Biochemist: The target is a 4-oxalocrotonate tautomerase-like domain-containing protein from Alphaproteobacteria.

Target sequence: MLRGSIASVNGGSAAAAGSERTAMPFIRVTTAGLETGSERITALQRGITALMAEVLGKRADLTAVLVEPAPAGGWSVGGVAVTPAAHLEARVTLGTNSAEEKARFVAAAHDLLARTLPGPLPLATYVVVQEVPADGWGYGGVTQAQRAREAAARG

Starting minibinder sequence: DDDDDDFDVYEIAKAFIKIYKRDGKDPEKSEYFQRIFKSLLEELEKVPDNDQIKELKKIIKKLI

Modelled complex:
Amino acid sequence: MLRGSIASVNGGSAAAAGSERTAMPFIRVTTAGLETGSERITALQRGITALMAEVLGKRADLTAVLVEPAPAGGWSVGGVAVTPAAHLEARVTLGTNSAEEKARFVAAAHDLLARTLPGPLPLATYVVVQEVPADGWGYGGVTQAQRAREAAARG
Amino acid sequence: DDDDDDFDVYEIAKAFIKIYKRDGKDPEKSEYFQRIFKSLLEELEKVPDNDQIKELKKIIKKLI
């Protein structure tokens, strides 16, 4: 575990593990004040896909982004109703990104939200990188842990 | 504001060109990049031209 990560800074096993680590992110963005069907939704989805690829090293072609509206009147900061507003949750596999990469993502994703929503966002706009253990999620009906085991068994 | 919209599509398109330079040699991803660049080009055609936008569209047209 630790030896492999430390010893294989640039190694080929890291490339295979990197393929598993870079395979799938899922991102949920909840918005207030963003019109359904807006071209801003498409821009947000593509901007997030680009950030996942450029900053967190994920495959763009497997990045799933869901943008959904908050319920009417359902958003407050400090007990006061706000609009526009946004929240972004990016799910990635635990251990596949450094603290520096995550910090850059939090900043870049906030900037993307601020540019894309139709007005200033409150300071209390949260971006979350949710790191999920490899055995706790997957795509195509297969966990990330099982994909890693299958990759290791192929030889 | 139109400037905000122009900035968004311009920056997005630049980002996908960088992603393509990294990943675009993989033939399994060829259809994906064709789709995204055609869509980005359509959006860029709606933006007022300047030298940067013209050059970006020229680059993208070579990729699709």

Structural biologist: All structures and binding effects here are computed, and none has been measured.

Biochemist: Round 1 makes L40V+K46L in the binder's second helix. L40 grazes target R46, while binder K46 forms a salt bridge with target E39. What happens?

Structural biologist: The pair is expected to hurt, and no reliable bound pose emerges. Leucine cannot form that salt bridge, which may matter, but the valine could also be responsible.

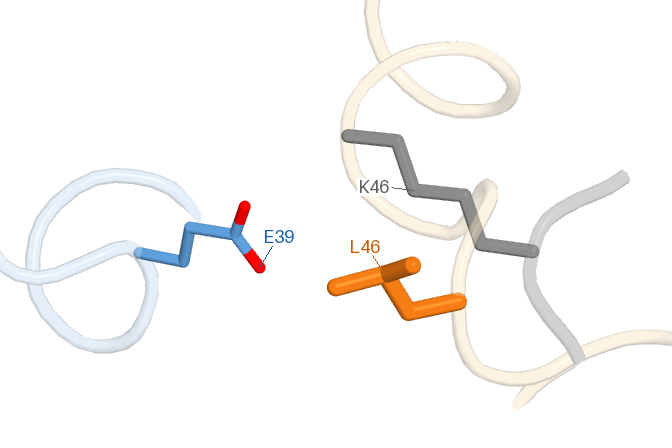
Binder K46L near target E39, overlaid on the earlier pose, with the old side chain gray, the new one orange and target residues blue. Here and below, any dashes link polar atoms that lie close in one sampled model; the text goes by what most predictions agree on, which may be fewer bonds.

Biochemist: Back on the starting design, round 2 tries I12H+I19A+L40K. In the first helix, I12 rests against target A43, and I19 against target A50, A53 and E54.

Structural biologist: This is computed to be unfavorable, and the binder's placement is uncertain. Small alanines offer a surface suited to nonpolar side chains, so a polar histidine or a shortened residue 19 may cover it poorly.

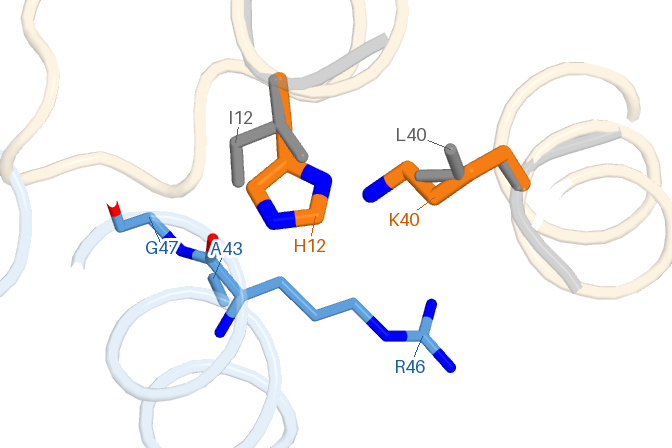
Binder I12H and L40K, overlaid on the earlier pose, with target A43, R46 and G47.

Biochemist: Round 3 is F16Y+Y32K+L40W. F16 lies against target R46, T49 and A50, and Y32, in the second helix, against target A60 and D61.

Structural biologist: These are expected to hurt, with no dependable pose. Burying a hydroxyl, losing an aromatic ring or adding tryptophan's bulk could each be costly. The starting design remains the template.

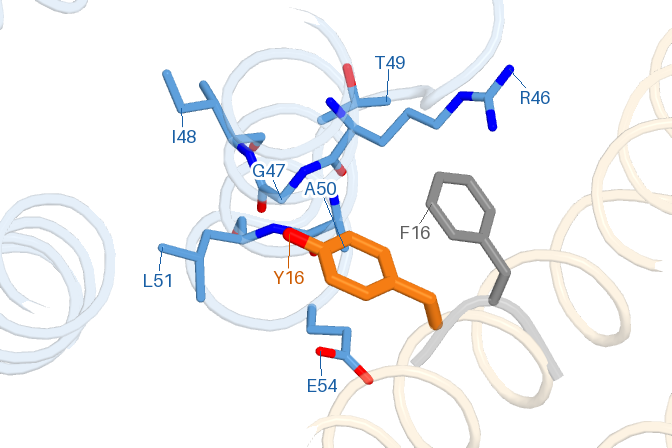
Binder F16Y, overlaid on the earlier pose, with target residues including R46, T49 and A50.

Biochemist: Round 4 has one substitution, K18R, where the first-helix lysine forms a salt bridge with target E54.

Structural biologist: It is computed to be favorable and becomes the template. R18 keeps the bridge and also packs against E54, while binder K29 gains contact with target R59. Arginine's broad, flat tip probably offers the glutamate more surface than lysine does.

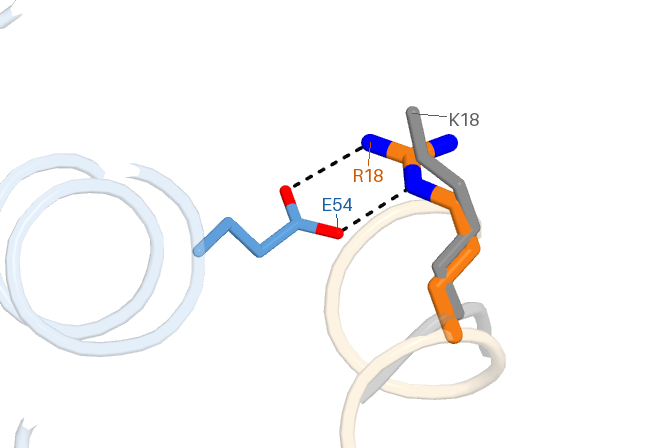
Binder K18R beside target E54.

Biochemist: What about F7I+I19Y+L40E in round 5? F7, early in the first helix, leans on target R115, I19 covers the target's alanines, and L40 skims target R46.

Structural biologist: The combination is expected to hurt badly, and the complex cannot be placed reliably. Tyrosine may fit poorly where isoleucine sat, though its effect is not isolated.

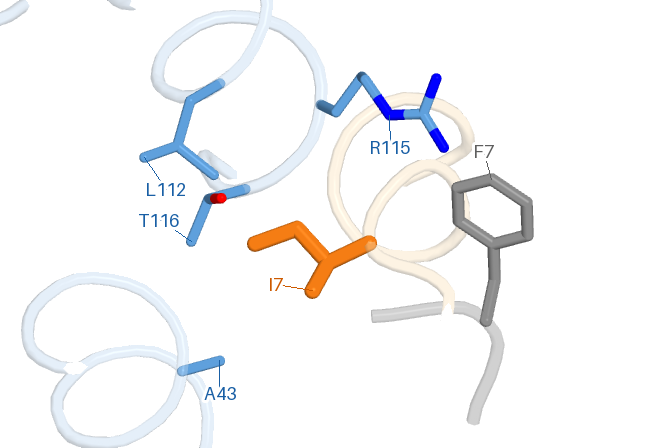
Binder F7I, overlaid on the earlier pose, with target A43, L112, R115 and T116.

Biochemist: Round 6 tries A15V+R18I+I19V, all in the first helix. A15 lightly touches target A50 and E54, beside the contacts made by R18 and I19.

Structural biologist: This is computed to be strongly unfavorable, with no trustworthy pose. Isoleucine cannot pair with target E54's charge, and the two valines may spoil a close fit, one adding bulk and the other removing it.

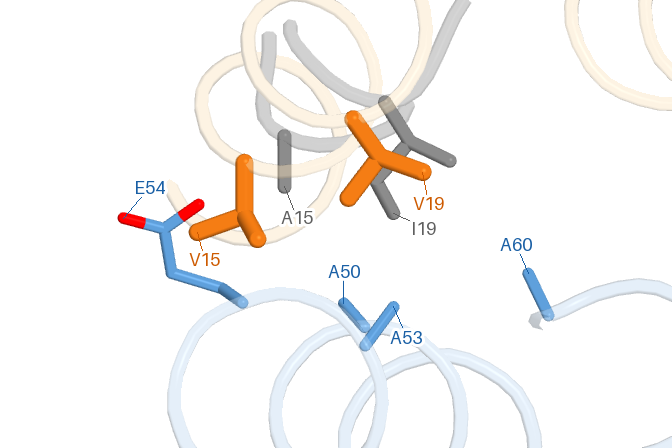
Binder I19V and A15V with target A50, A53, E54 and A60.

Biochemist: Round 7 makes D1S, in the binder's opening loop. The aspartate has no lasting target contact.

Structural biologist: The computed effect is neutral, so the template stays. Serine finds no steady partner either. Binder R22 loses a hydrogen bond to the backbone of target K58, apparently at little cost.

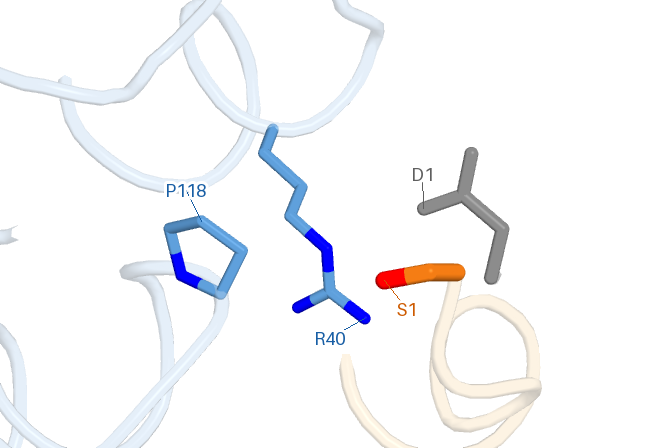
Binder D1S with target R40 and P118.

Biochemist: Round 8 is R22L+K29S. R22, in the first helix, touches target A53 and hydrogen-bonds to the backbones of A53 and K58. K29, in the second, touches target D61 and the like-charged R59.

Structural biologist: They are expected neither to help nor to hurt, and are not kept. L22 packs against target R21, and S29 hydrogen-bonds to target D61. Binder D23 and D26 gain salt bridges to target R21 and R59, respectively. These gains may simply offset the lost backbone bonds.

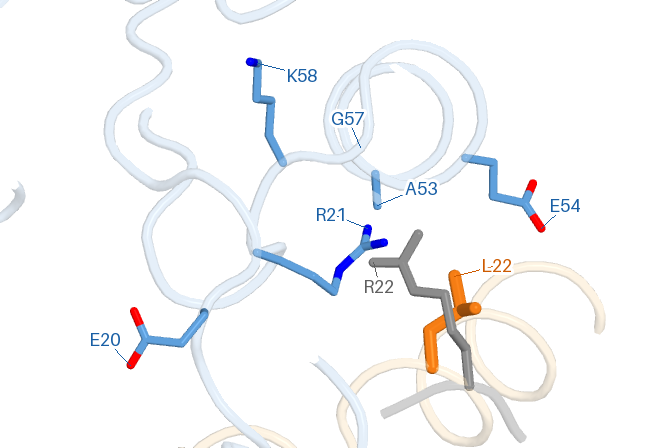
Binder R22L with target residues including R21, A53 and K58.

Biochemist: In round 9 we have F7Y+S39T. F7 touches target R115, and S39, in the second helix, hydrogen-bonds to target R46.

Structural biologist: Predicted binding is about the same, leaving the template unchanged. Y7 lies against target A43 and hydrogen-bonds to R46, which T39 only brushes. Binder D6 and E43 gain salt bridges to target R40 and R46, but binder I12 loses its packing on target A43. That looks like an even trade.

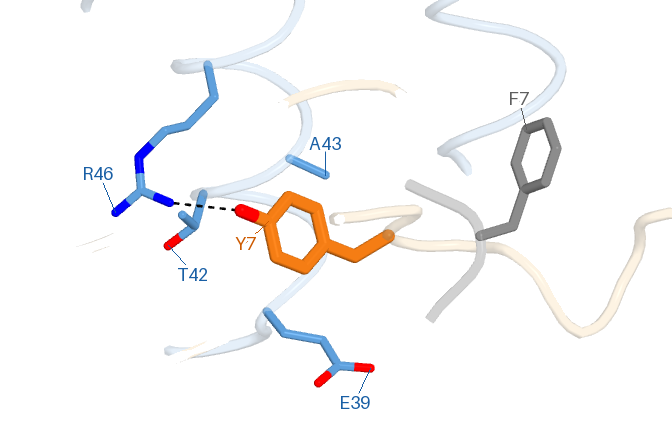
Binder F7Y with target E39, T42, A43 and R46, the old binder overlaid on the new pose.

Biochemist: Round 10 combines I12Q+F16Y+R18F. These binder positions currently meet target A43, target R46 and T49, and target E54, respectively.

Structural biologist: Together they are expected to hurt severely, and no convincing pose results. Two nonpolar contacts gain polar groups while a salt bridge loses its positive partner, so several causes are plausible.

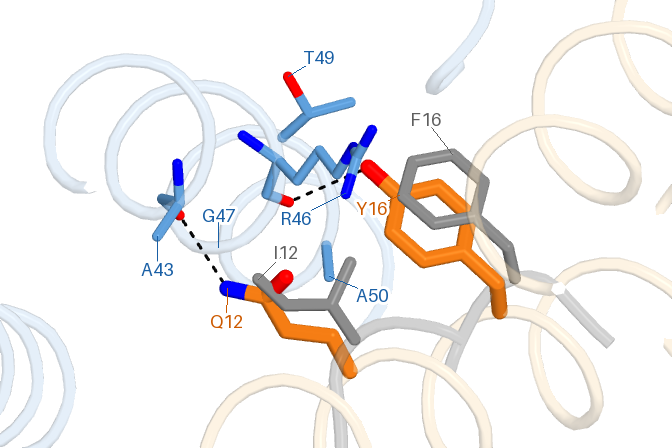
Binder F16Y and I12Q with target A43, R46, G47, T49 and A50.

Biochemist: Round 11 makes F16G alone, where the ring sits against target R46 and T49.

Structural biologist: That is computed to be highly unfavorable, with the pose left unresolved. Here the effect belongs to one position. Glycine removes the ring's packing and tends to destabilize helices, and both probably contribute.

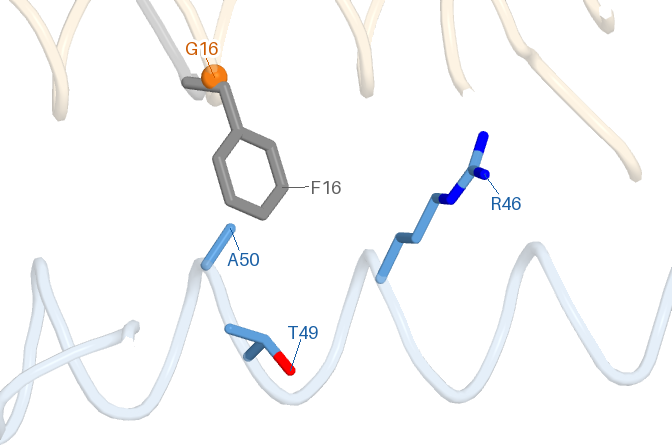
Binder F16G with target R46, T49 and A50.

Biochemist: Round 12 tries F7E+E11L+K29M. F7 contacts target R115, E11 in the same helix has no steady partner, and K29 lies against target R59 and D61.

Structural biologist: The set is expected to help, and all three enter the template. E7 has no stable contact, and L11 just reaches target R115. M29 keeps the lysine's packing without its charge, and binder E28 gains a salt bridge to target R59. Relieving repulsion may contribute, but K29S also removed that charge in a neutral round, so retaining a long side chain could matter too. No substitution can take sole credit.

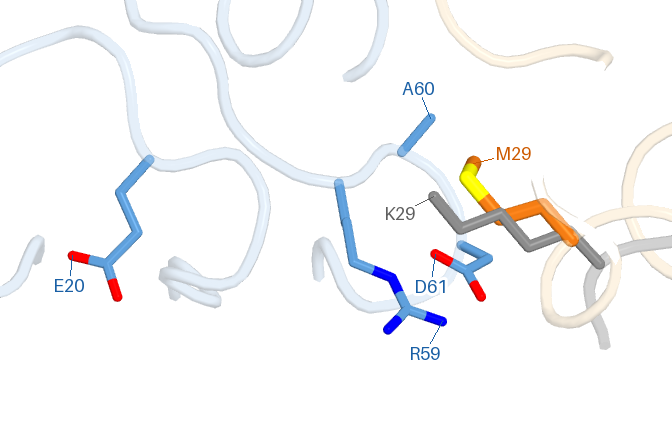
Binder K29M with target E20, R59, A60 and D61.

Biochemist: Round 13 is D8L+Y32F. D8, in the first helix, forms a salt bridge with target R115, and Y32 rests on target A60 and D61.

Structural biologist: This pair is computed to be favorable and is carried forward. L8 packs against target A43, while F32 keeps the tyrosine's contacts. Binder E7 takes over the bridge to target R115, binder I12 reaches target G47, and binder D5 touches target R40. The likely benefit is wider nonpolar coverage, though the two substitutions cannot be separated.

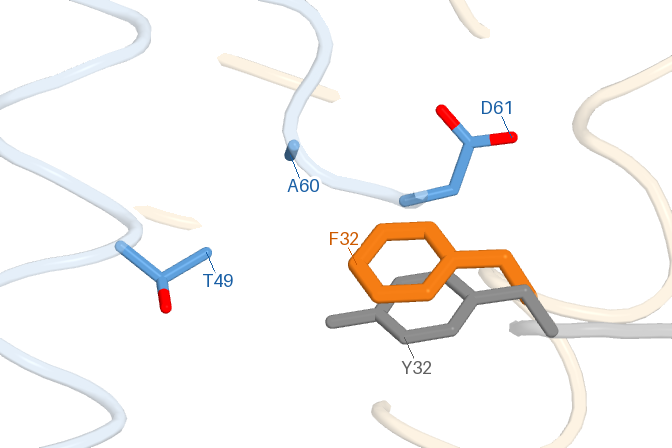
Binder Y32F with target T49, A60 and D61.

Biochemist: Round 14 brings D1S+V9L+S39E. D1 now grazes target R40, V9 in the first helix has no steady target contact, and S39 hydrogen-bonds to target R46.

Structural biologist: These are expected to help, giving a new template. S1 still grazes target R40, and L9 has no steady partner. Binder E39 and E43 both form salt bridges with target R46, and binder E43 no longer sits near the like-charged target E39. The contacts from binder D5 to target R40 and binder E7 to target R115 drop away. Since D1S was neutral earlier, charge pairing through S39E is a plausible explanation, but V9L may contribute.

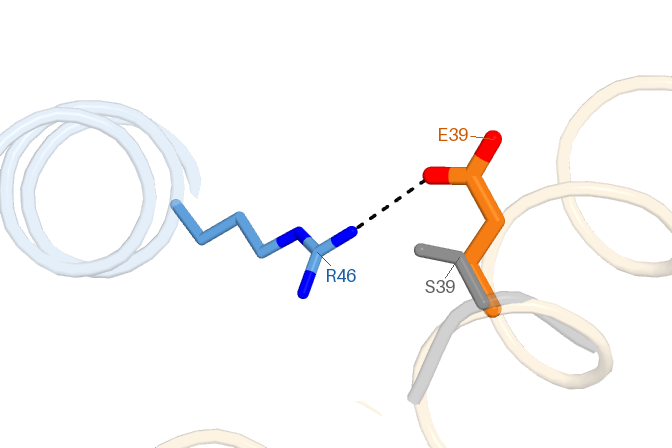
Binder S39E beside target R46.

Biochemist: Round 15 tests F16E+R18F+R22E. F16 covers target R46, T49 and A50. R18 pairs with target E54 and hydrogen-bonds to target I6's backbone. R22 touches target R21 and bonds to the backbones of target A53 and K58.

Structural biologist: The changes are computed to be very unfavorable, and no reliable pose remains. Glutamate might suit the nearby target arginines, but losing both the F16 ring and the R18 salt bridge probably outweighs that.

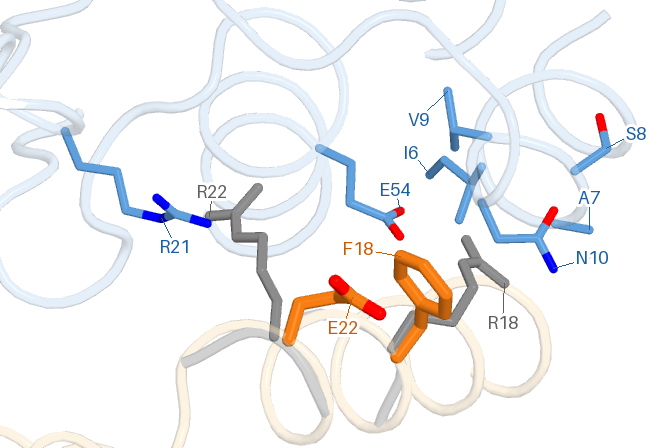
Binder R22E and R18F, overlaid on the earlier pose, with target residues including I6, R21 and E54.

Biochemist: Round 16 makes E7D+A15S+I19P. E7 now pairs with target R3, A15 brushes target I6, A50 and E54, and I19 lies against target A50, A53 and E54.

Structural biologist: They are expected to hurt greatly. D7 only skims target R115, S15 stays lightly against target A50 and E54, and P19 keeps A53 and E54 but loses A50. Binder R22 gains contact with target G57, while binder D23 loses its bridge to target R21. Proline may distort the helix, and the shorter aspartate may not reach target R3.

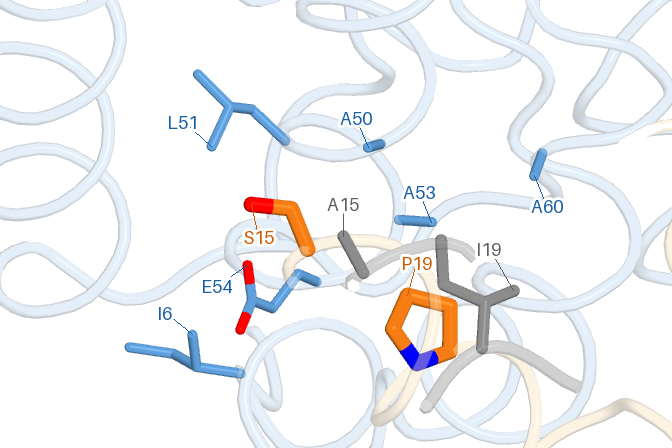
Binder I19P and A15S with target residues including A50, A53 and E54.

Biochemist: Round 17 is I17V, at a first-helix position with no steady target contact.

Structural biologist: It is computed to make little difference and is not adopted. Valine has no steady contact either, and binder L8 loses its packing on target A43, a shift that direct contacts do not explain.

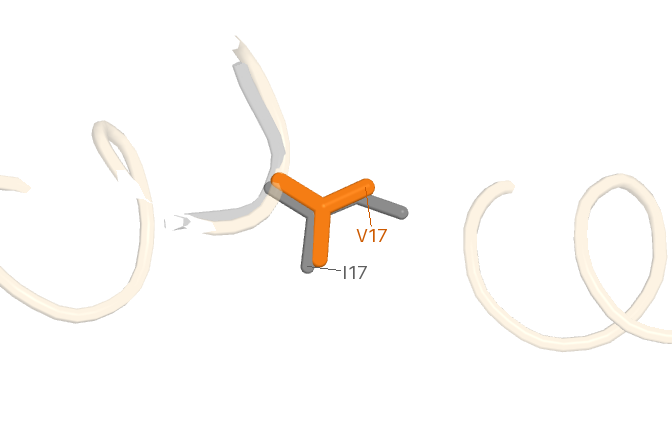
Binder I17V, with no target residue close enough to draw.

Biochemist: Round 18 makes L56I in the third helix, where the leucine has no lasting contact with the target.

Structural biologist: No real change is expected, and the template stands. Isoleucine also stays clear of the target, and its similar size probably preserves the fold.

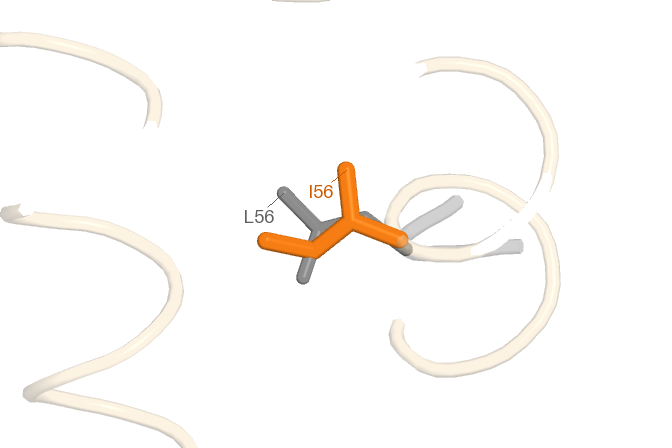
Binder L56I, with no target residue near enough to show.

Biochemist: Which design is best overall?

Structural biologist: The one from round 14, carrying D1S+F7E+D8L+V9L+E11L+K18R+Y32F+K29M+S39E. Its predicted binding is far better than the starting design's, and its interface is modelled with confidence.

Final sequence: SDDDDDELLYLIAKAFIRIYKRDGKDPEMSEFFQRIFKELLEELEKVPDNDQIKELKKIIKKLI

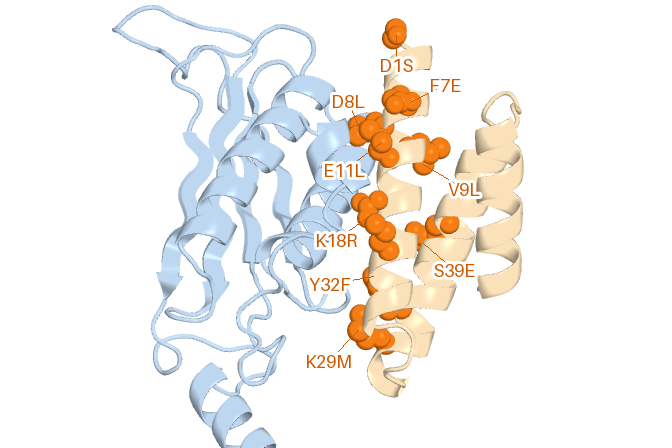
The whole final complex, with the target pale blue, the binder pale orange and side chains that differ from the start as orange spheres.

Biochemist: What does this target want from a binder?

Structural biologist: The predictions favor a nonpolar strip along the binder's first helix. L8, I12, F16 and I19 cover the target helix from A43 to E54, including its small alanines and G47. From the second binder helix, uncharged M29 and aromatic F32 meet the target loop around D61, and I36 lies against target R46.

Around that core, they favor complementary charges. Arginine at binder position 18 pairs with target E54 and is the only isolated improvement. Binder E39 and E43 pair with target R46, while binder D5, E7, D23 and E28 meet target R40, R3, R21 and R59, respectively. Extra salt bridges alone do not guarantee a predicted gain, as rounds 8 and 9 show.

The predictions argue most directly against stripping the ring from F16. They also disfavor polar groups at binder positions 12 and 16, nonpolar replacements for R18, and replacing I19 or L40, although those changes appear only in combinations. Conservative swaps away from the interface, as at binder positions 17 and 56, are expected to offer little.